Interviewer: A leucine sits in a loop of the target, just ahead of a strand that begins with consecutive glycines. The target is an AraC-type arabinose-binding/dimerisation domain-containing protein from Cardiobacterium, and the binder is an 87-residue minibinder.

Target sequence: MQTLLLHHSGPLGGILANDNQYEIVELRLRAGNEIPPYQNAASIILITLSGSAEIHSNGESAALTPDRIITLAPWQSHTIRATADNTHIIAIKSGSSAP

Starting binder: SNLYKKKTFFFDANKINEEFYKELFRRIKKEFGLSDKEARRAVEKLREFILYNREAIAKAEEAGVSLRFKDDKGELYEVVLVLKRKR

Backbone model:
């Protein structure tokens, strides 16, 4: 078991954990900040700790808010736009190896 | 939580170019005593994060970017970049 501390102030964000099974990314965004089109071989789990954002993928859109979790399939292209200041998002990328 | 070997590096946010990544590689390798392979892996992860957040970094007067990673022996490291825009 390992404890990963979050950055509640200071840096924009970063990679909190990076190993063969997981990559855990912390994003700290201001309103209007965007993540350009992105996709990954890993499945992605998005958890919003505070603030809000819009996620767009394949003509769909959804809200990133603290009361929901969003998952993305391998290679699912998406964009994210923060809609509130102090938007704090955790992205978990899990390995995509399947027997 | 204090098991990470941590180093903070300061760079000009206006000069995030190939020279920046070459210097970052040199500093990470030297300061942590890492192999070429381990240091290159770390720089690639930082490059990916910086590219994906380039709009937020460009709009900030100062941005902090961190990377936590393990080397091939399982030792824990943290790089913190402080990217400050010079006037």
């Amino acid at each position: 078991m390992q404890t990963l501390l979050l950055h509640h102030s200071g840096p924009l964000g970063g990679i909190l954990a990076n190993d063969n099974q997981y990559e855990i990314v912390e994003l700290r965004l201001r309103a209007g900040n965007e993540i350009p089109p992105y996709q990954n071989a890993a499945s992605i789990i998005l958890i919003t700790l505070s603030g809000s954002a819009e996620i767009h993928s394949n003509g769909e859109s959804a809200a990133l808010t603290p009361d929901r979790i969003i998952t993305l399939a391998p290679w699912q292209s998406h964009t994210i736009r923060a809609t509130a200041d102090n938007t704090h998002i955790i992205a978990i990328k899990s390995g995509s190896s399947a027997p | 939580s204090n098991l990470y070997k941590k180093k903070t590096f300061f760079f000009d946010a206006n000069k995030i170019n190939e020279e920046f990544y070459k210097e970052l590689f040199r500093r990470i390798k030297k300061e942590f005593g890492l192999s070429d392979k381990e240091a290159r892996r770390a720089v690639e992860k930082l490059r990916e994060f910086i590219l994906y957040n380039r709009e937020a970094i460009a709009k900030a007067e100062e941005a902090g970017v961190s990377l936590r990673f393990k080397d091939d022996k399982g030792e824990l490291y943290e790089v913190v970049l402080v990217l400050k825009r010079k006037r």

How does the binder meet that leucine?

Designer: Its second helix rests on that residue, target Leu12, while its second strand pairs with the target backbone from Leu12 to Ile15. Every structure and binding verdict here comes from computation, not experiment. Each variant changes the best binder so far, which we call the template.

Interviewer: Start with A56V, A63E, V65A and R68G. Binder Ala56 touches target Leu12 and Asn33, and Arg68 hydrogen-bonds to the backbone of target Leu5 and Ile15. Does predicted binding get worse or better?

Designer: Far worse, most likely. The binder has no reliable placement, so the contacts cannot single out a cause.

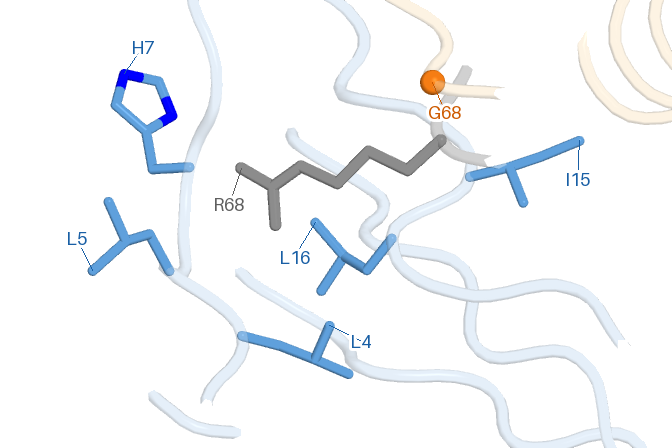
R68G near target Leu5, Ile15 and Leu16, with the old side chain gray, the new one orange and target residues blue. Only one of the repeated predictions is pictured each time, with dashes for its possible hydrogen bonds; the text follows the consensus of the predictions, so the two can differ.

Interviewer: Binder Lys45 forms a salt bridge with target Glu23, Arg68 lies against target Leu16, and Ser1 has no lasting contact. True or false: S1W, K45D and R68L would favor binding.

Designer: False; they are predicted to disfavor it greatly. No clear pose emerges, though aspartate at 45 could repel target Glu23.

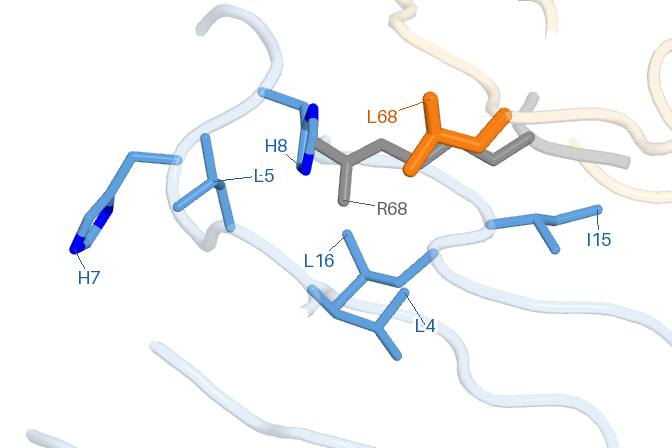
R68L beside target Leu5, His7, Ile15 and Leu16.

Interviewer: Binder Arg54 touches target Pro36, Ile57 touches target Leu12, and Lys59 grazes target Gly32. Is predicted binding lower or higher after R54Y, I57W and K59E?

Designer: Lower. The placement is uncertain, so crowding of target Leu12 by tryptophan is only a guess.

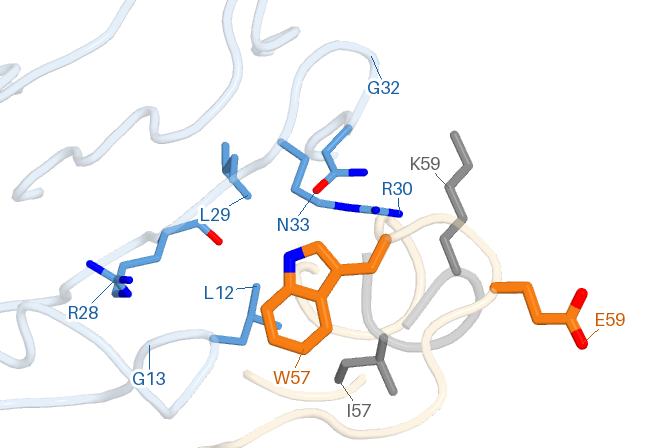
I57W and K59E, laid onto the template's pose, near target Leu12, Gly32 and Asn33.

Interviewer: Binder Glu55 sits near the like-charged target Glu34, Arg68 reaches target Leu5, and Lys70 brushes target Asn18. Gain, loss or no change from E55M, R68K and K70N?

Designer: A predicted loss, without a dependable pose. Any relief from removing the repulsion is apparently outweighed.

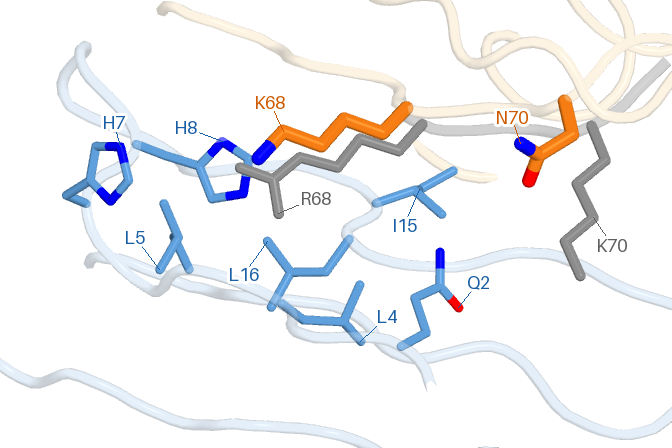
R68K and K70N near target Leu5, His7 and Leu16.

Interviewer: Binder Tyr4 hydrogen-bonds to target Gln2, Gly64 and Arg68 pair with the target backbone, and Glu78 skims target His7. Would the Y4S, G64S, R68G and E78S variant bind less well than the template?

Designer: Yes, less well, by prediction. Shorter side chains may give up contacts, but the pose is too uncertain to tell.

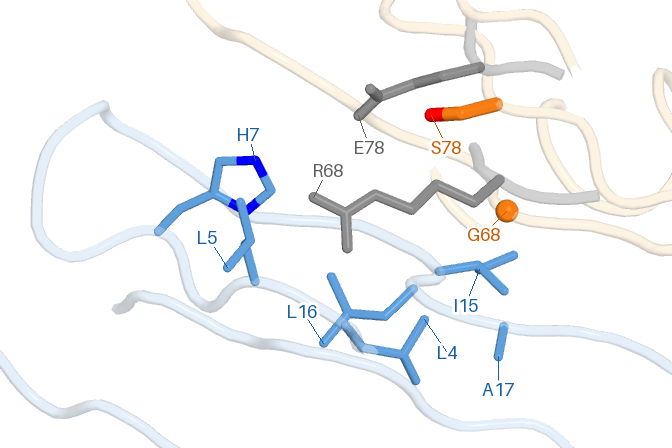
R68G and E78S near target Leu5, His7 and Leu16.

Interviewer: Binder Phe49 covers target Gly13, Gly14, Ile15, Val25 and Leu27. Lys45 has its salt bridge, and Lys59 its glancing contact. After K45Y, F49L and K59R, how well does this binder bind?

Designer: Less well, the prediction suggests, and with no settled position. Losing the charge and the aromatic ring could both matter. The starting design remains the template.

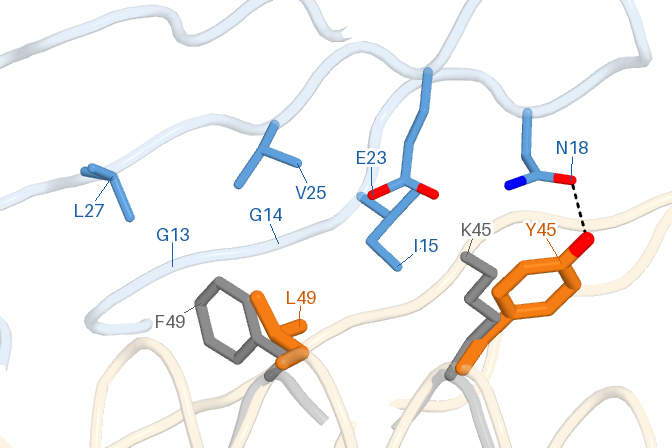
F49L and K45Y by target Gly14, Ile15, Glu23 and Val25.

Interviewer: Binder Glu55 is near target Glu34, Ala56 rests on target Leu12 and Asn33, and Tyr77 has no steady partner. Does binding get worse or better with E55D, A56P and Y77H?

Designer: Far better, as modelled, and this becomes the template. Asp55 lies against target Glu34 and hydrogen-bonds to its backbone, while Pro56 adds target Leu29. The shorter acid and rigid ring probably fit this strand more closely, although neither is tested alone. Binder Glu48 also ends up near the like charge of target Glu23.

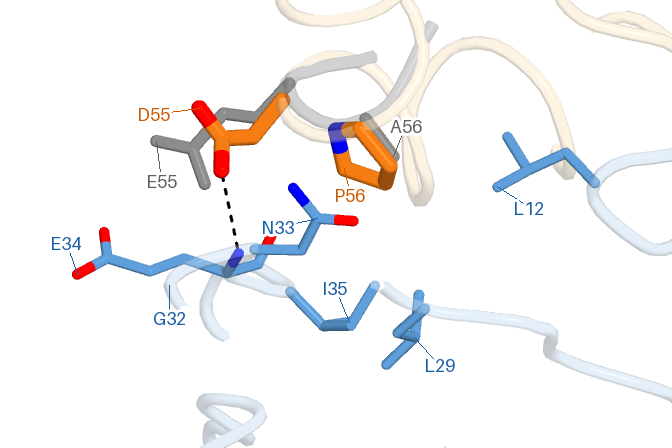
A56P and E55D against target Leu12, Leu29, Asn33 and Glu34.

Interviewer: Take D55G, P56I, L67V and L76P. Besides those contacts of Asp55 and Pro56, binder Leu67 touches target Ile15, while Leu76 has no stable contact. True or false: this would favor binding.

Designer: False; expect a large loss. Gly55 lacks the hydrogen bond and Ile56 misses target Leu29, though Val67 keeps target Ile15. The helix changes seem the likelier cause.

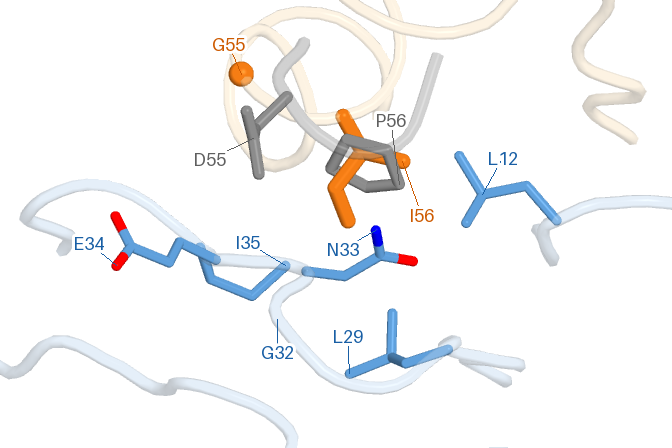
P56I and D55G near target Leu12, Leu29 and Glu34.

Interviewer: Binder Tyr4, Glu48, Arg54 and Lys59 sit by target Gln2, Glu23, Pro36 and Gly32, respectively. Is binding lower or higher after Y4N, E48Q, R54L and K59E?

Designer: Much lower, as computed. Positions 4, 48 and 54 disengage, Glu59 trades a hydrogen bond to the target Gly32 backbone for one to Asn33, and Asp55 stops packing against target Glu34. Those losses plausibly outweigh the removed repulsion.

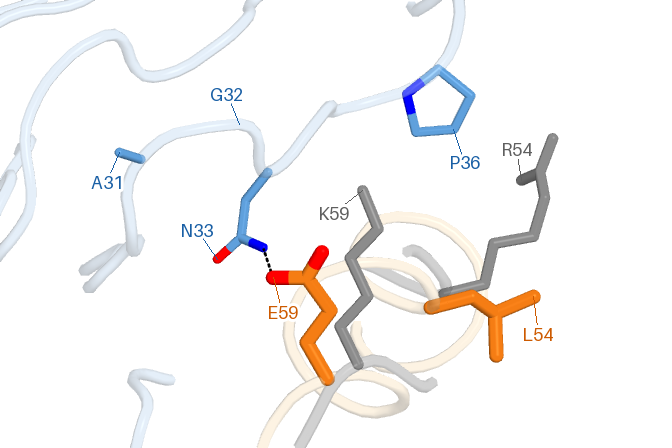
K59E and R54L by target Gly32, Asn33 and Pro36.

Interviewer: Binder Asn53 only grazes target Leu12, Gly64 pairs with that leucine's backbone, and Arg68 hydrogen-bonds to target Leu5, His7 and Ile15. Gain, loss or no change from N53L, G64T, R68N and, away from the contacts, L76P?

Designer: A predicted gain, and all are carried forward. Leu53 presses on target Leu12, Thr64 meets target Pro11, and Asn68 keeps the strand pairing while bonding to the target Leu16 backbone. Leucine probably suits its nonpolar surroundings, but the credit is shared. Arginine's long reach looks dispensable here, as does the lost hydrogen bond from Tyr4 to target Gln2.

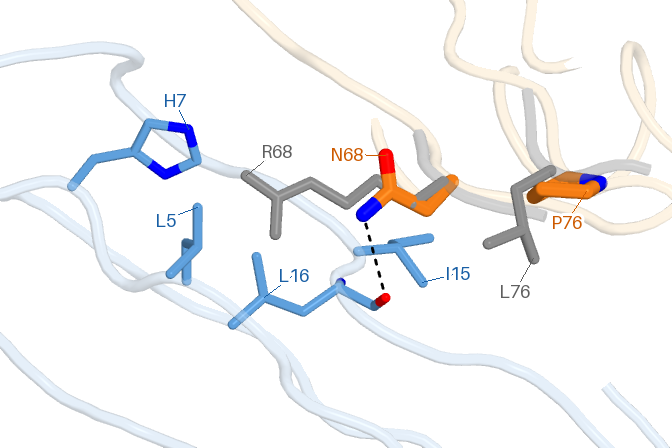
R68N and L76P, with target Leu5, His7, Ile15 and Leu16.

Interviewer: Binder Phe49 spans target Gly13 to Ile15 plus Val25, Leu53 touches target Leu12, and Asn68 holds target Leu16. Would F49W, L53Q and N68V bind less well than the template?

Designer: Yes, far less well in the prediction. Trp49 keeps only target Gly14 and Ile15, Gln53 scarcely reaches target Leu12, and Val68 retains just the backbone pairing. Each could contribute.

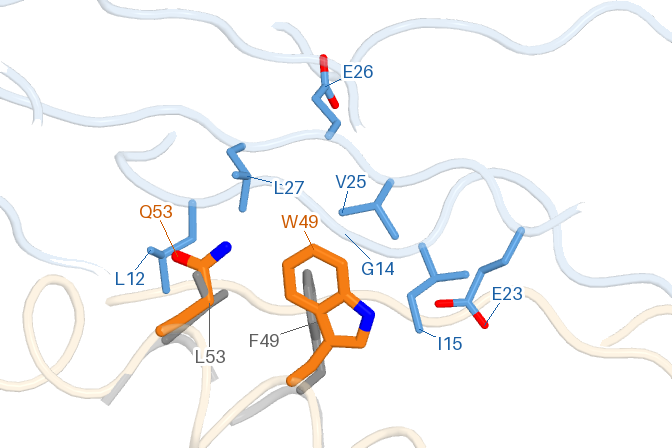
F49W and L53Q near target Leu12, Gly14, Ile15 and Val25.

Interviewer: Binder Glu48 now has no steady contact, Asp55 bonds to target Glu34, and Ile57 brushes target Leu12. After E48Y, D55H and I57T, how well does it bind?

Designer: Probably far less well; the prediction finds no convincing pose. Losing aspartate's hydrogen bond is one possible reason.

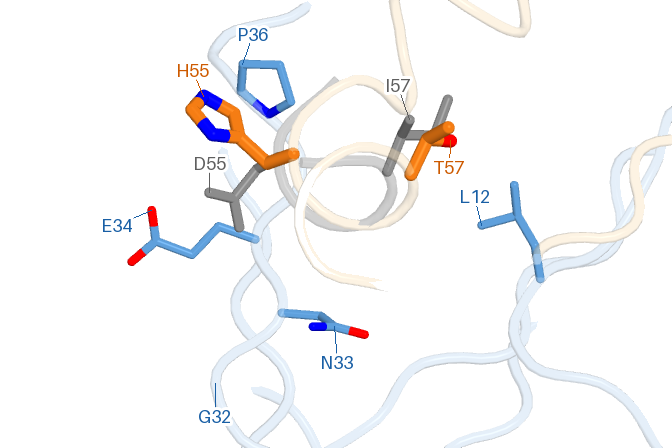
D55H and I57T near target Leu12, Asn33 and Glu34.

Interviewer: Binder Ala63 leans on target Leu12, while Lys6 and Glu78 make no lasting contact. Does binding get worse or better with K6R, A63G and E78Q?

Designer: Better is the prediction, so this is the new template. Gly63 hardly touches the target, and Arg6 and Gln78 remain unengaged. However, Thr64 gains a backbone hydrogen bond with target Pro11, and Pro56 regains target Leu29 while leaving Leu12. Glycine may let the strand settle, though that explanation is indirect.

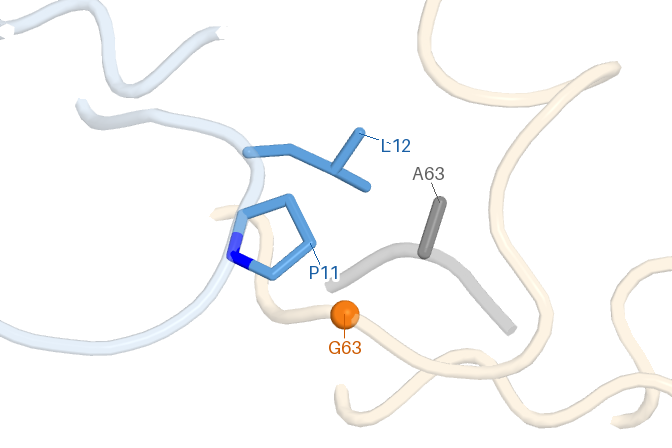
A63G beside target Pro11 and Leu12.

Interviewer: Binder Thr64 now pairs with the target backbone from Pro11 to Gly13 and hydrogen-bonds to target Arg28. Asp55 and Pro56 hold target Glu34, Leu29 and Asn33. True or false: D55E, P56A and T64G would favor binding.

Designer: False; they are expected to disfavor it. Glu55 faces target Glu34 without the hydrogen bond, Ala56 loses target Leu29, and Gly64 pairs only with target Leu12. Since these are all reversions, they support the template's residues as a group.

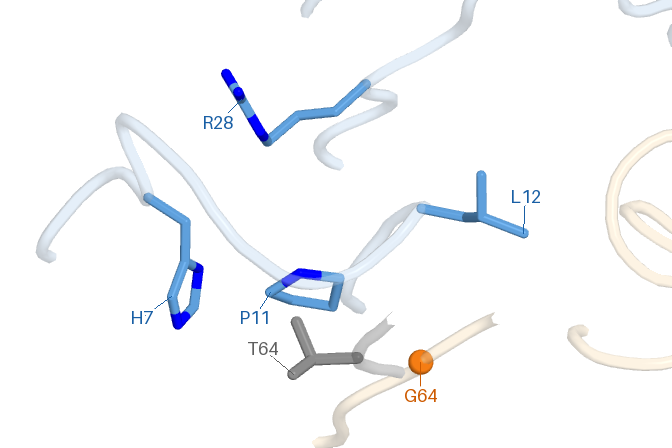
T64G near target Pro11, Leu12 and Arg28.

Interviewer: Binder Asp55 and Lys59 bond to the backbone of target Glu34 and Gly32, and Gly63 skims target Pro11. Is predicted binding lower or higher after D55G, K59M and G63L?

Designer: Lower. Met59 rests on target Gly32 and Leu63 on target Pro11, but the hydrogen bonds vanish and Leu53 leaves target Leu12. The added nonpolar contact seems a poor exchange.

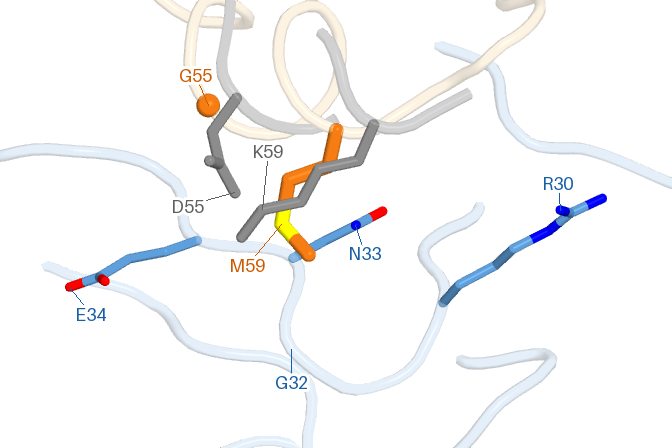
K59M and D55G by target Gly32, Asn33 and Glu34.

Interviewer: Binder Leu53, Asp55 and Thr64 engage target Leu12, Glu34 and Arg28, respectively. Gain, loss or no change from L53V, D55A and T64E?

Designer: A computed loss. Val53 only brushes target Leu12, Ala55 touches target Pro36 instead of Glu34, and Glu64 makes no salt bridge with target Arg28 despite the opposite charge. Weaker packing and lost hydrogen bonds are the likely costs.

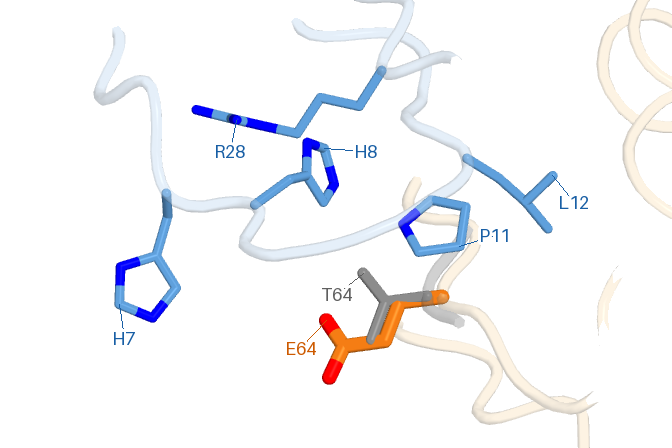
T64E near target Pro11, Leu12 and Arg28.

Interviewer: Binder Asp55 and Thr64 have those same partners, Gly63 grazes target Leu12, and Leu67 meets target Ile15. Would D55A, G63A, T64E and L67I bind less well than the template?

Designer: Yes, far less well, as modelled. Ile67 keeps target Ile15, but Ala55 loses its hydrogen bond and Glu64 pairs only with target Leu12. Poorer strand pairing may deepen the loss.

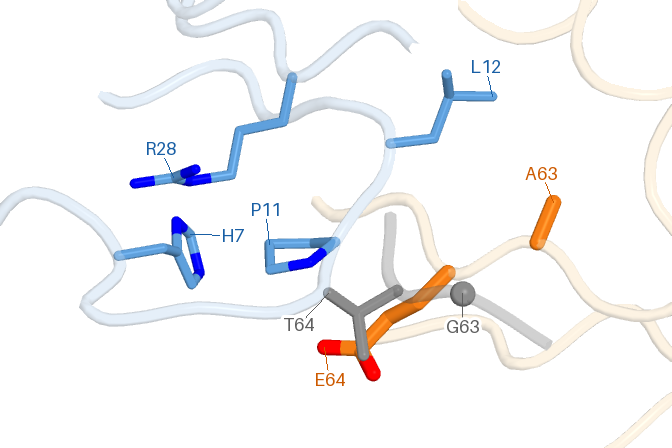
T64E and G63A by target Pro11, Leu12 and Arg28.

Interviewer: Binder Phe49 covers the target's glycine patch, Tyr52 touches target Leu27, Ile35 and Tyr38, Leu53 meets target Leu12, and Ser66 pairs with target Gly13 and Ile15. After F49H, Y52F, L53M and S66G, how well does it bind?

Designer: Far less well, the prediction says. Phe52, Met53 and Gly66 keep those contacts, but His49 loses target Gly13, Val25 and Leu27, and Thr64 loses its bond to target Leu12. The smaller, more polar ring is a likely contributor, though glycine could also loosen the strand.

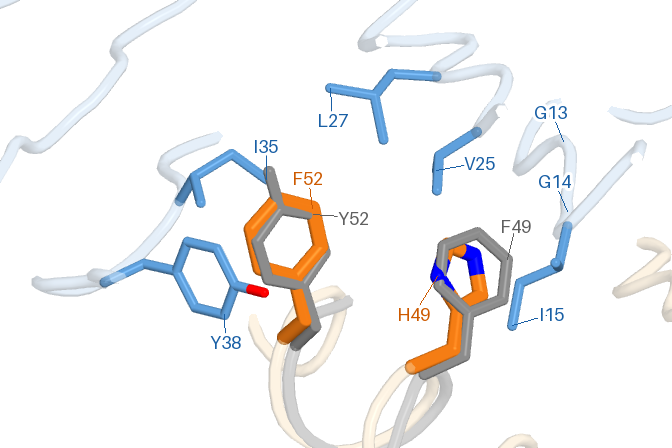
F49H and Y52F among target Gly14, Ile15, Val25, Leu27 and Tyr38.

Interviewer: Which design comes out best overall?

Designer: The template carrying K6R, N53L, E55D, A56P, A63G, G64T, R68N, L76P, Y77H and E78Q. It is predicted to bind far better than the start, with a confidently modelled interface.

Final binder: SNLYKRKTFFFDANKINEEFYKELFRRIKKEFGLSDKEARRAVEKLREFILYLRDPIAKAEEGTVSLNFKDDKGEPHQVVLVLKRKR

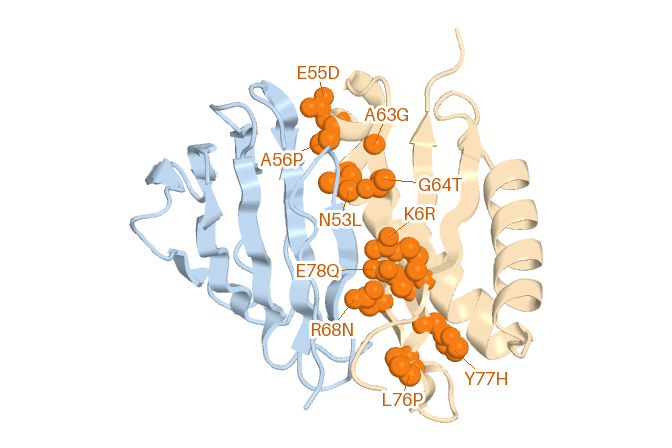
The whole final complex, with the target pale blue, the binder pale orange and side chains that differ from the start as orange spheres.

Interviewer: What does this target want from a binder?

Designer: The predictions favor a strand paired with the target backbone from Pro11 to Ile15, beside a helix covering the nonpolar surface. On the binder strand, they prefer glycine at 63 and compact polar side chains at 64 and 68: threonine reaching target Arg28, and asparagine reaching the target Leu16 backbone. Leu67 lies against target Ile15.

On the binder helix, they favor phenylalanine at 49 over the target's glycines, an aromatic ring at 52, leucine at 53 against target Leu12, and proline at 56 by target Leu29. Around these, binder Lys45 pairs with target Glu23, while Asp55 and Lys59 bond to the target backbone.

Variants fare worse when they replace binder Phe49 or Asp55, put an acid at 45, 59 or 64, or trade those hydrogen bonds for nonpolar contact. Because the changes always come in groups, these are predicted preferences for combinations, and positions 6 and 76 to 78 may simply be passengers.